The target is a DUF370 domain-containing protein from Clostridiaceae bacterium.

Target sequence: MAMYVNIGADIVMSAKNIIGVFDLDLLSAESVQPTNLKLLKMYEDSGFLHIIGDKIPRMAVLTLTGVWLSPLSPETLRQRLEKS

Starting nanobody, numbered sequentially along the chain: QVQLQESGGGTVQPGGSLKLSCSAAPELFSSSYIMGWFRQAPGQEREFVAGILMIGGRTYYADSVKGRFTISRDNAMNAVYLQMNSVKAEDTAVYYCAAQTRVSSTLSAETFDYWGQGTQVTVSS

All structures and binding outcomes here are computational predictions, not measurements.

## Design 1: L53D/S105D

In the starting binder, Leu53 in CDR2 packed against the target's Ile51 and Pro57. Ser105 in CDR3 hydrogen-bonded to the target's Asp25 and rested against its Arg58.

With L53D/S105D, the binder was predicted to hold the target far less firmly. No reliable pose emerged. One aspartate would put charge on a nonpolar patch and the other would face the acidic Asp25, so either could have been responsible.

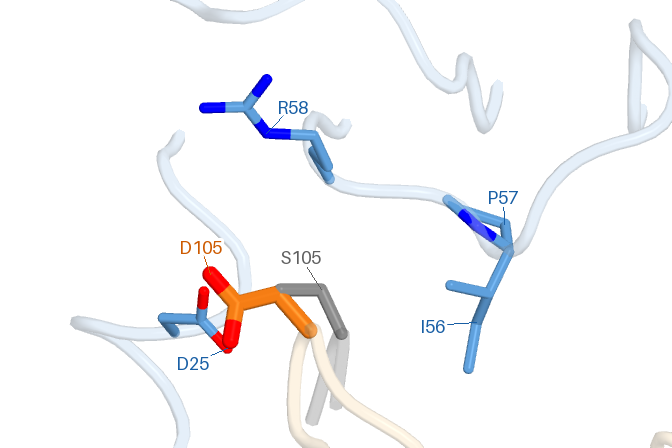
S105D laid onto the earlier pose near target Asp25 and Arg58, with the old side chain gray, the new one orange and target residues blue. Here and below, any dashes link polar atoms that lie close in one sampled model; some don't hold up in repeat predictions, and the text doesn't count them.

## Design 2: S31Y/M54K

The binder's Ser31 in CDR1 only grazed the target's Leu37 and Lys41, while Met54 in CDR2 brushed its Glu44.

Think of S31Y/M54K as a predicted downgrade from the starting design. Tyr31 reached the target's Pro34 and Lys38, but Lys54 landed near the target's Lys41, and binder Leu53 lost contact with target Ile51. Repulsion between the lysines may have contributed, as may the tyrosine's bulk.

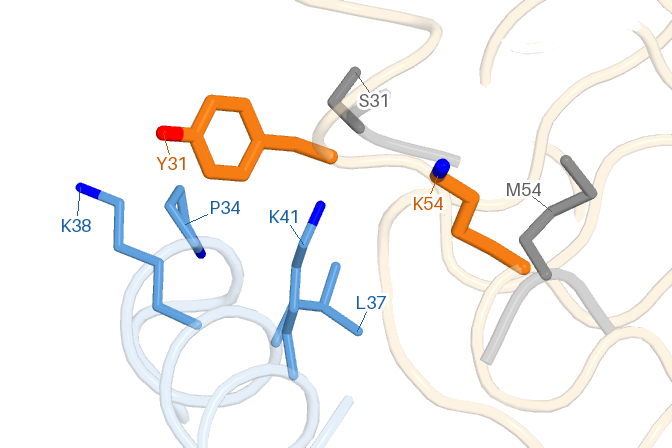
S31Y/M54K with target Pro34, Leu37, Lys38 and Lys41.

## Design 3: Y60F

The binder's Tyr60 in CDR2 lay against Lys55 and Ile56 in a target loop.

Y60F left predicted binding about unchanged, and the starting design stayed in place. Phe60 covered the same residues, although binder Arg58 stopped packing on target Ile51. The ring apparently did the work here, with little need for the hydroxyl.

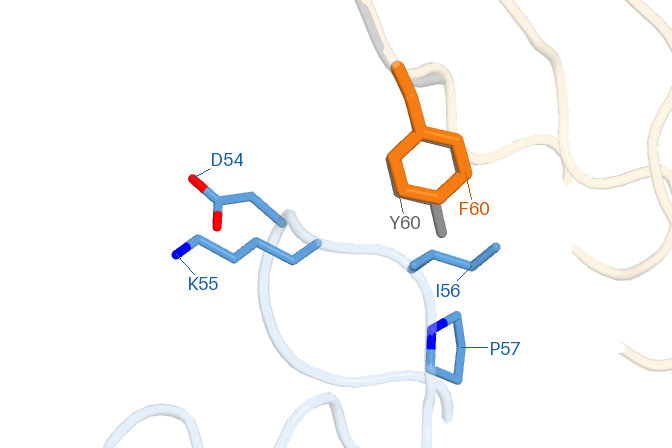
Y60F beside target Lys55 and Ile56.

## Design 4: I55V

The binder's Ile55 in CDR2 sat among Leu37, Leu40, Lys41 and Glu44 on a target helix and Leu49 on a strand.

Introduced into the binder, I55V improved the predicted affinity and gave the best design so far. Val55 kept the target's Leu40, Lys41 and Leu49 but gave up Leu37 and Glu44. The contacts alone did not explain the gain; perhaps the shorter hydrophobic side chain fitted more comfortably.

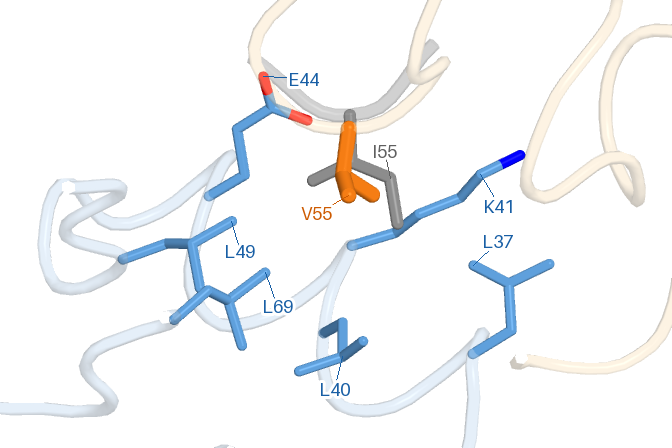
I55V among target Leu37, Leu40, Lys41, Glu44 and Leu49.

## Design 5: L53Y/Y60H

Both replacements were in CDR2, where Leu53 packed on the target's Ile51 and Pro57, and Tyr60 on its Lys55 and Ile56.

With L53Y/Y60H, the modelled binder held the target much less firmly than the I55V design, and its pose could not be settled. Tyrosine may have crowded the leucine's site, or the smaller, more polar histidine may have covered target Ile56 poorly.

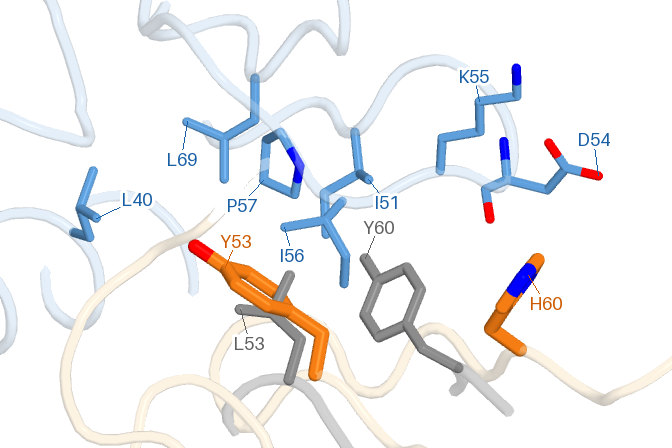
L53Y/Y60H with target Ile51, Lys55, Ile56 and Pro57.

## Design 6: S30T

The binder's Ser30 in CDR1 made a backbone hydrogen bond to the target's Lys41.

S30T amounted to a neutral replacement for predicted binding and was not kept. Thr30 made the same bond, as one might expect when an interaction runs through the main chain.

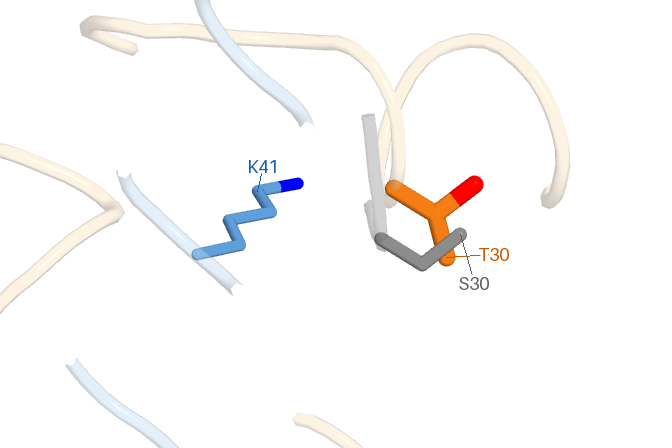
S30T next to target Lys41.

## Design 7: Y33M/V103H

The binder's Tyr33 in CDR1 packed on the target's Leu37, and Val103 in CDR3 on its Leu24 and Leu37.

Y33M/V103H strengthened predicted binding, making this the best design so far. Met33 settled against the target's Ser28. His103 packed on the target's Leu24 and Asp25, made a backbone hydrogen bond to Ser28, and bonded to the backbone of Pro57.

Elsewhere, binder Ser31 gained a backbone hydrogen bond to target Gln33, Val55 reached target Leu37, and framework Arg73 formed a salt bridge with target Glu44, while Leu53 let go of target Ile51. Histidine can both pack and hydrogen-bond through its side chain, which probably suited this mixed surface, but the credit belonged to the pair.

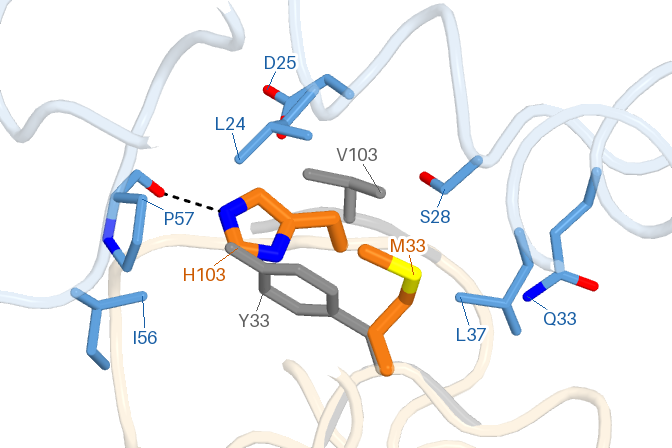
Y33M/V103H, with the old binder laid onto the new pose, near target Leu24, Asp25, Ser28, Leu37 and Pro57.

## Design 8: S32T/V55W

The binder's Ser32 in CDR1 only skimmed the target's Leu37, whereas Val55 packed on its Leu37, Leu40, Lys41 and Leu49.

Introduced together, S32T/V55W compromised the computed affinity relative to design 7. Thr32 remained marginal, and Trp55 lay against the target's Leu24, Leu40 and Leu69. Binder His103 gained a hydrogen bond to target Asp25, but Ser30 and Arg58 lost theirs to target Lys41 and Ile51. Binder Arg73 also came near the like-charged Lys41. The large indole plausibly displaced its neighbors.

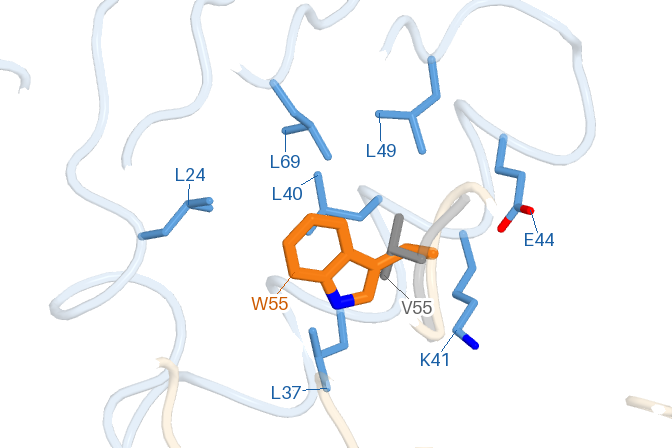
V55W among target Leu24, Leu37, Leu40, Leu49 and Leu69.

## Design 9: R58K/L107F

The binder's Arg58 in CDR2 packed on the target's Ile51 and hydrogen-bonded to the backbone of Ile51 and Gly53. Leu107 in CDR3 touched the target's Ile56.

With R58K/L107F, the binder was predicted to hold the target more firmly, and this became the best design so far. Lys58 kept the Ile51 packing and the Gly53 bond, and Phe107 stayed on Ile56. Binder Arg102 gained a salt bridge and a hydrogen bond with target Asp25, although Val55 drew away from target Leu37 and Lys41. The broader ring may have covered Ile56 better and helped position CDR3.

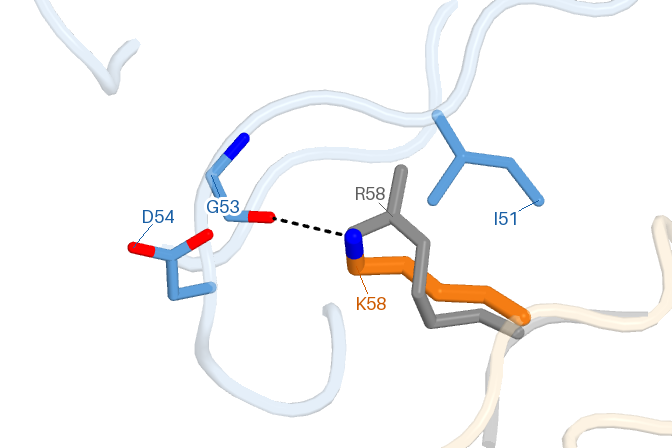
R58K beside target Ile51, Gly53 and Asp54.

## Design 10: M33I/G57N

The binder's Met33 rested on the target's Ser28, and Gly57 in CDR2 made only glancing contact with its Glu44.

Think of M33I/G57N as a large predicted downgrade from design 9. Ile33 just grazed the target's Ser28 and Gln33, and Asn57 found no stable partner. Binder Lys58 gained a salt bridge to target Asp54, but Arg102 lost both its links to target Asp25. Branched isoleucine may have lacked methionine's reach, or the loop may have needed glycine's flexibility.

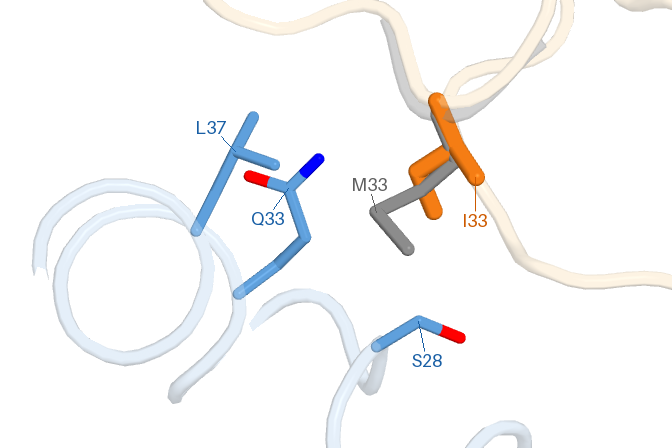
M33I near target Ser28, Gln33 and Leu37.

## Design 11: S31R/L53F

The binder's Ser31 made a backbone hydrogen bond to the target's Gln33, and Leu53 packed on its Pro57.

S31R/L53F weakened predicted binding compared with design 9. Arg31 preserved the bond, while Phe53 kept Pro57 and also reached the target's Leu69. Nothing in those contacts accounted for the decline, though both new side chains were bulkier.

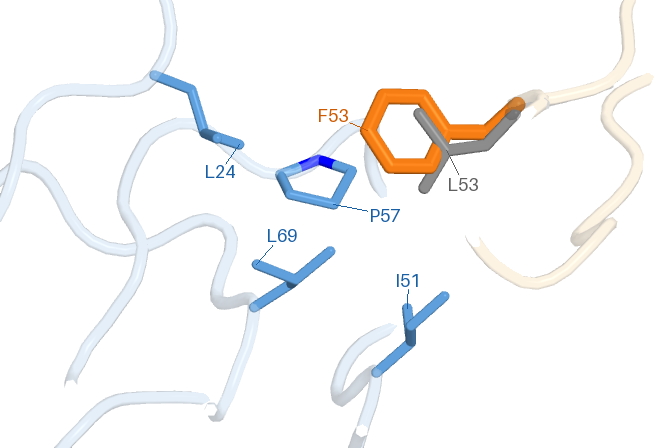
L53F with target Leu24, Ile51, Pro57 and Leu69.

## Design 12: M33Y/H103V

This pair reversed the replacements of design 7. Binder Met33 was packing on the target's Ser28, and His103 lay on its Leu24 and Ile56, with hydrogen bonds to Ser28 and Pro57.

Introduced into design 9, M33Y/H103V severely compromised the predicted affinity. Tyr33 lay against target Ile56, and Val103 kept only Leu24. Binder Ser31 and Thr101 lost their hydrogen bonds to target Gln33, as did Arg102 to target Asp25. The methionine and histidine together appeared to support a wider polar network.

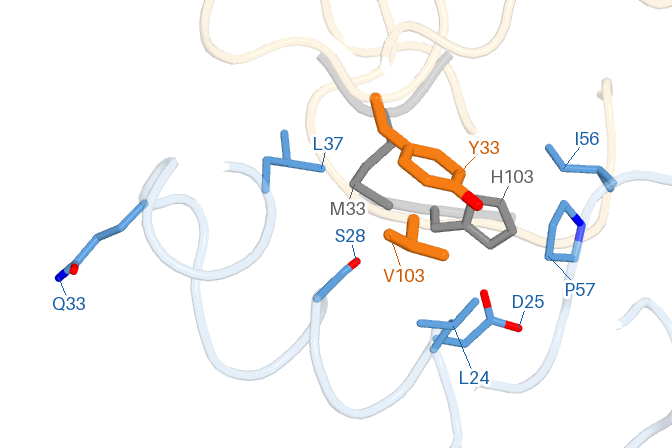
M33Y/H103V with target Leu24, Ser28, Gln33, Ile56 and Pro57.

## Design 13: G57S/T101N

The binder's Gly57 lightly brushed the target's Glu44, and Thr101 in CDR3 made a backbone hydrogen bond to its Gln33.

With G57S/T101N, the modelled binder held the target far less firmly than design 9. Asn101 retained the bond and Ser57 had no lasting contact, so the contacts explained little. As in design 10, losing glycine may have strained CDR2, but that change was never tested alone.

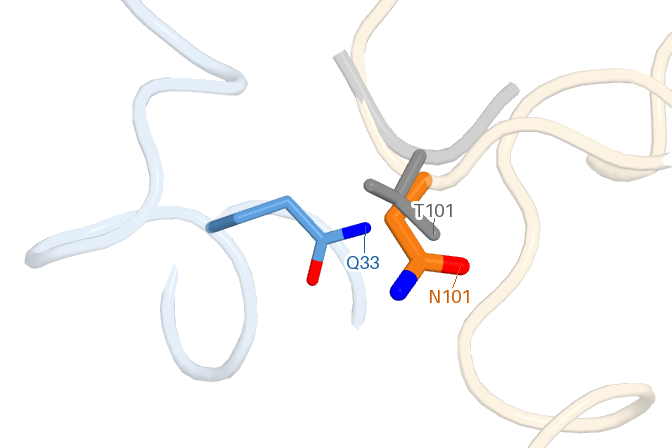
T101N next to target Gln33.

## Design 14: V55N/R102Q

The binder's Val55 packed on the target's Leu40. Arg102 in CDR3 formed a salt bridge with the target's Asp25, bonded to its backbone and leaned on Ala29.

V55N/R102Q was a major downgrade from design 9 in predicted binding. Asn55 still met Leu40, but Gln102 only skimmed Asp25, Ser28 and Ala29. Binder Ser30 and Lys58 also lost their hydrogen bonds to target Lys41 and Gly53. Removing the charge pair and placing an amide against leucine were both plausible costs.

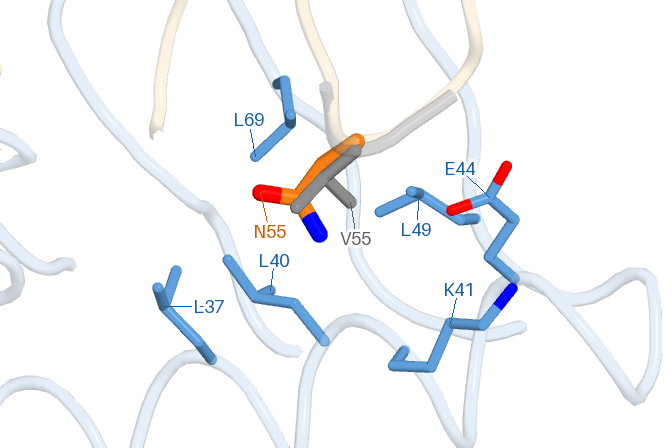
V55N among target Leu37, Leu40, Lys41 and Leu49.

## Design 15: M33S

This single replacement removed the binder's Met33, which packed on the target's Ser28.

M33S greatly weakened predicted binding relative to design 9. Ser33 made no consistent contact, and binder Arg102 came away from target Asp25 and Ala29. Binder Val55 regained target Leu37 and Lys41, evidently without making up the loss. Methionine's long, flexible side chain probably helped seat the neighboring CDR3.

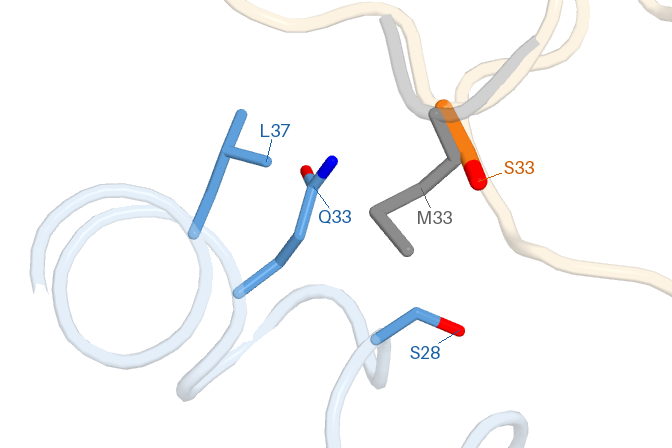
M33S near target Ser28, Gln33 and Leu37.

## Design 16: G56R/R102M

The binder's Gly56 in CDR2 made a backbone hydrogen bond to the target's Glu44, while Arg102 engaged its Asp25 and Ala29.

Introduced into design 9, G56R/R102M gave a much poorer computed affinity. Arg56 kept the bond, packed on the target's Glu44, Leu49 and Ile51, and bonded to the Leu49 backbone. However, Met102 merely grazed target Ser28, and binder Val55 and Lys58 lost target Leu40 and Gly53, respectively. Losing the Asp25 salt bridge fitted design 14, although Arg56 may also have disturbed CDR2.

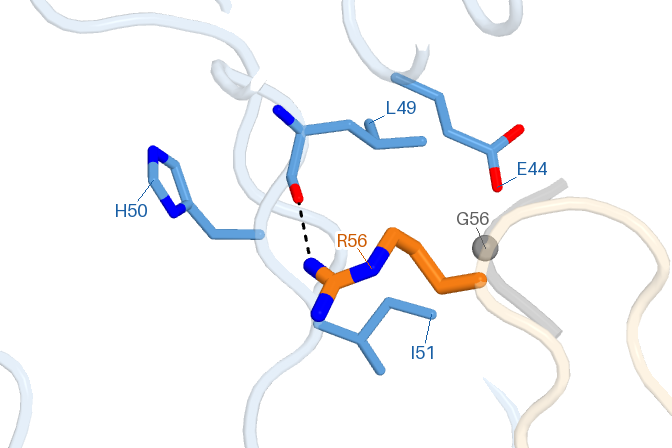
G56R with target Glu44, Leu49 and Ile51.

## Design 17: S31Y

The binder's Ser31, hydrogen-bonded through the backbone to the target's Gln33, was now replaced on its own.

With S31Y, the binder was predicted to hold the target less firmly than design 9. Tyr31 kept the bond and added packing on target Pro34, so the contacts offered no clear cause. Together with designs 2 and 11, this suggested that the position disfavored bulk.

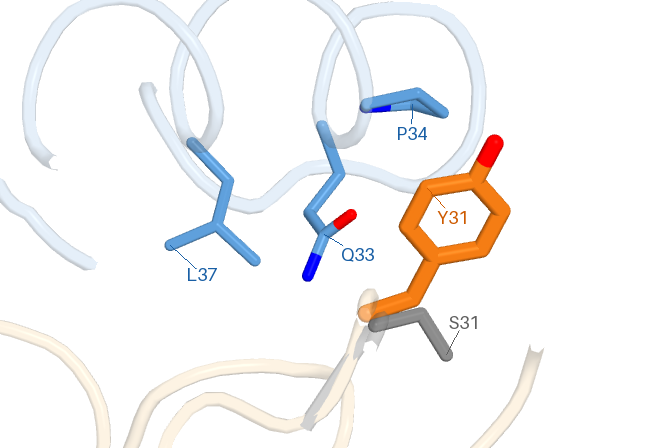
S31Y beside target Gln33, Pro34 and Leu37.

## Design 18: K58R

The binder's Lys58 packed on the target's Ile51 and hydrogen-bonded to the backbone of its Gly53.

Think of K58R as neutral for predicted binding; it was not carried forward. Arg58 restored the bond to the Ile51 backbone, while binder Ile34 lost contact with target Ile56. Since either basic residue served, the gain in design 9 most likely came from L107F.

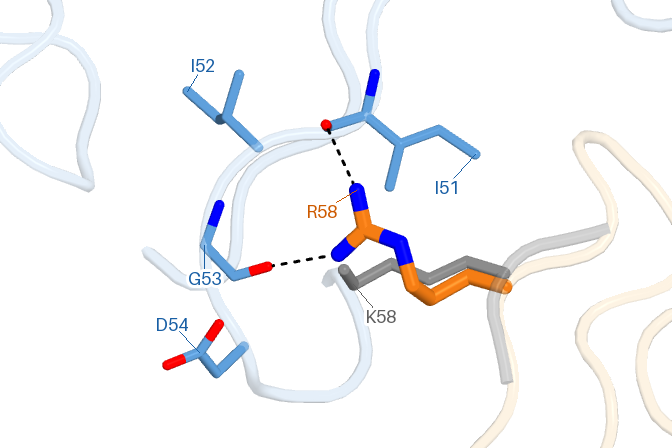
K58R beside target Ile51, Gly53 and Asp54.

## What this target wants

The best design overall was design 9, carrying Y33M/I55V/R58K/V103H/L107F. It had a confidently modelled interface and was predicted to bind far better than the starting nanobody.

Final sequence: QVQLQESGGGTVQPGGSLKLSCSAAPELFSSSMIMGWFRQAPGQEREFVAGILMVGGKTYYADSVKGRFTISRDNAMNAVYLQMNSVKAEDTAVYYCAAQTRHSSTFSAETFDYWGQGTQVTVSS

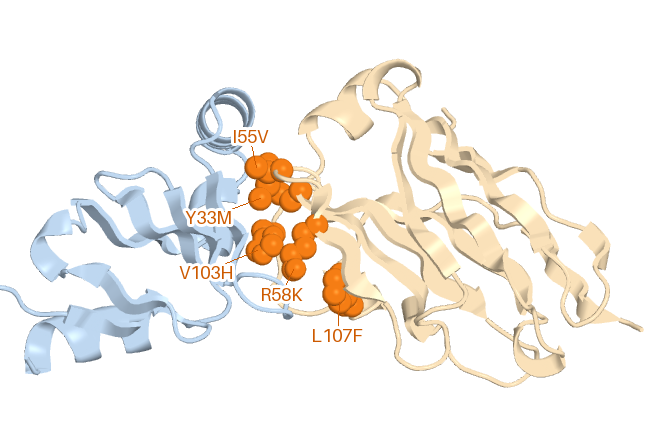
The whole final complex, with the target pale blue, the binder pale orange and side chains that differ from the start as orange spheres.

Around the target's Leu24, Asp25 and Ser28, the predictions favored a long, flexible binder Met33, a His103 able to pack and hydrogen-bond, and a positive Arg102 opposite Asp25. Met33 had the most direct support, since the other two were only changed in pairs.

On the target's nonpolar surface, they favored a small hydrophobic Val55 against Leu40, Leu53 against Pro57, and aromatic rings at binder positions 60 and 107 against Ile56. Either lysine or arginine at binder position 58 suited the backbone near target Gly53. Backbone hydrogen bonds from binder Ser30, Ser31, Gly56 and Thr101, and the salt bridge from binder Arg73 to target Glu44, rounded out the interface.

The predictions argued against bulk at binder position 31 and against shrinking Met33 to serine. More tentatively, because the evidence came from paired replacements, they disfavored charged or aromatic residues at 53, large or polar ones at 55, acid at 105, lysine at 54 near target Lys41, and giving up Gly57 or the charge of Arg102.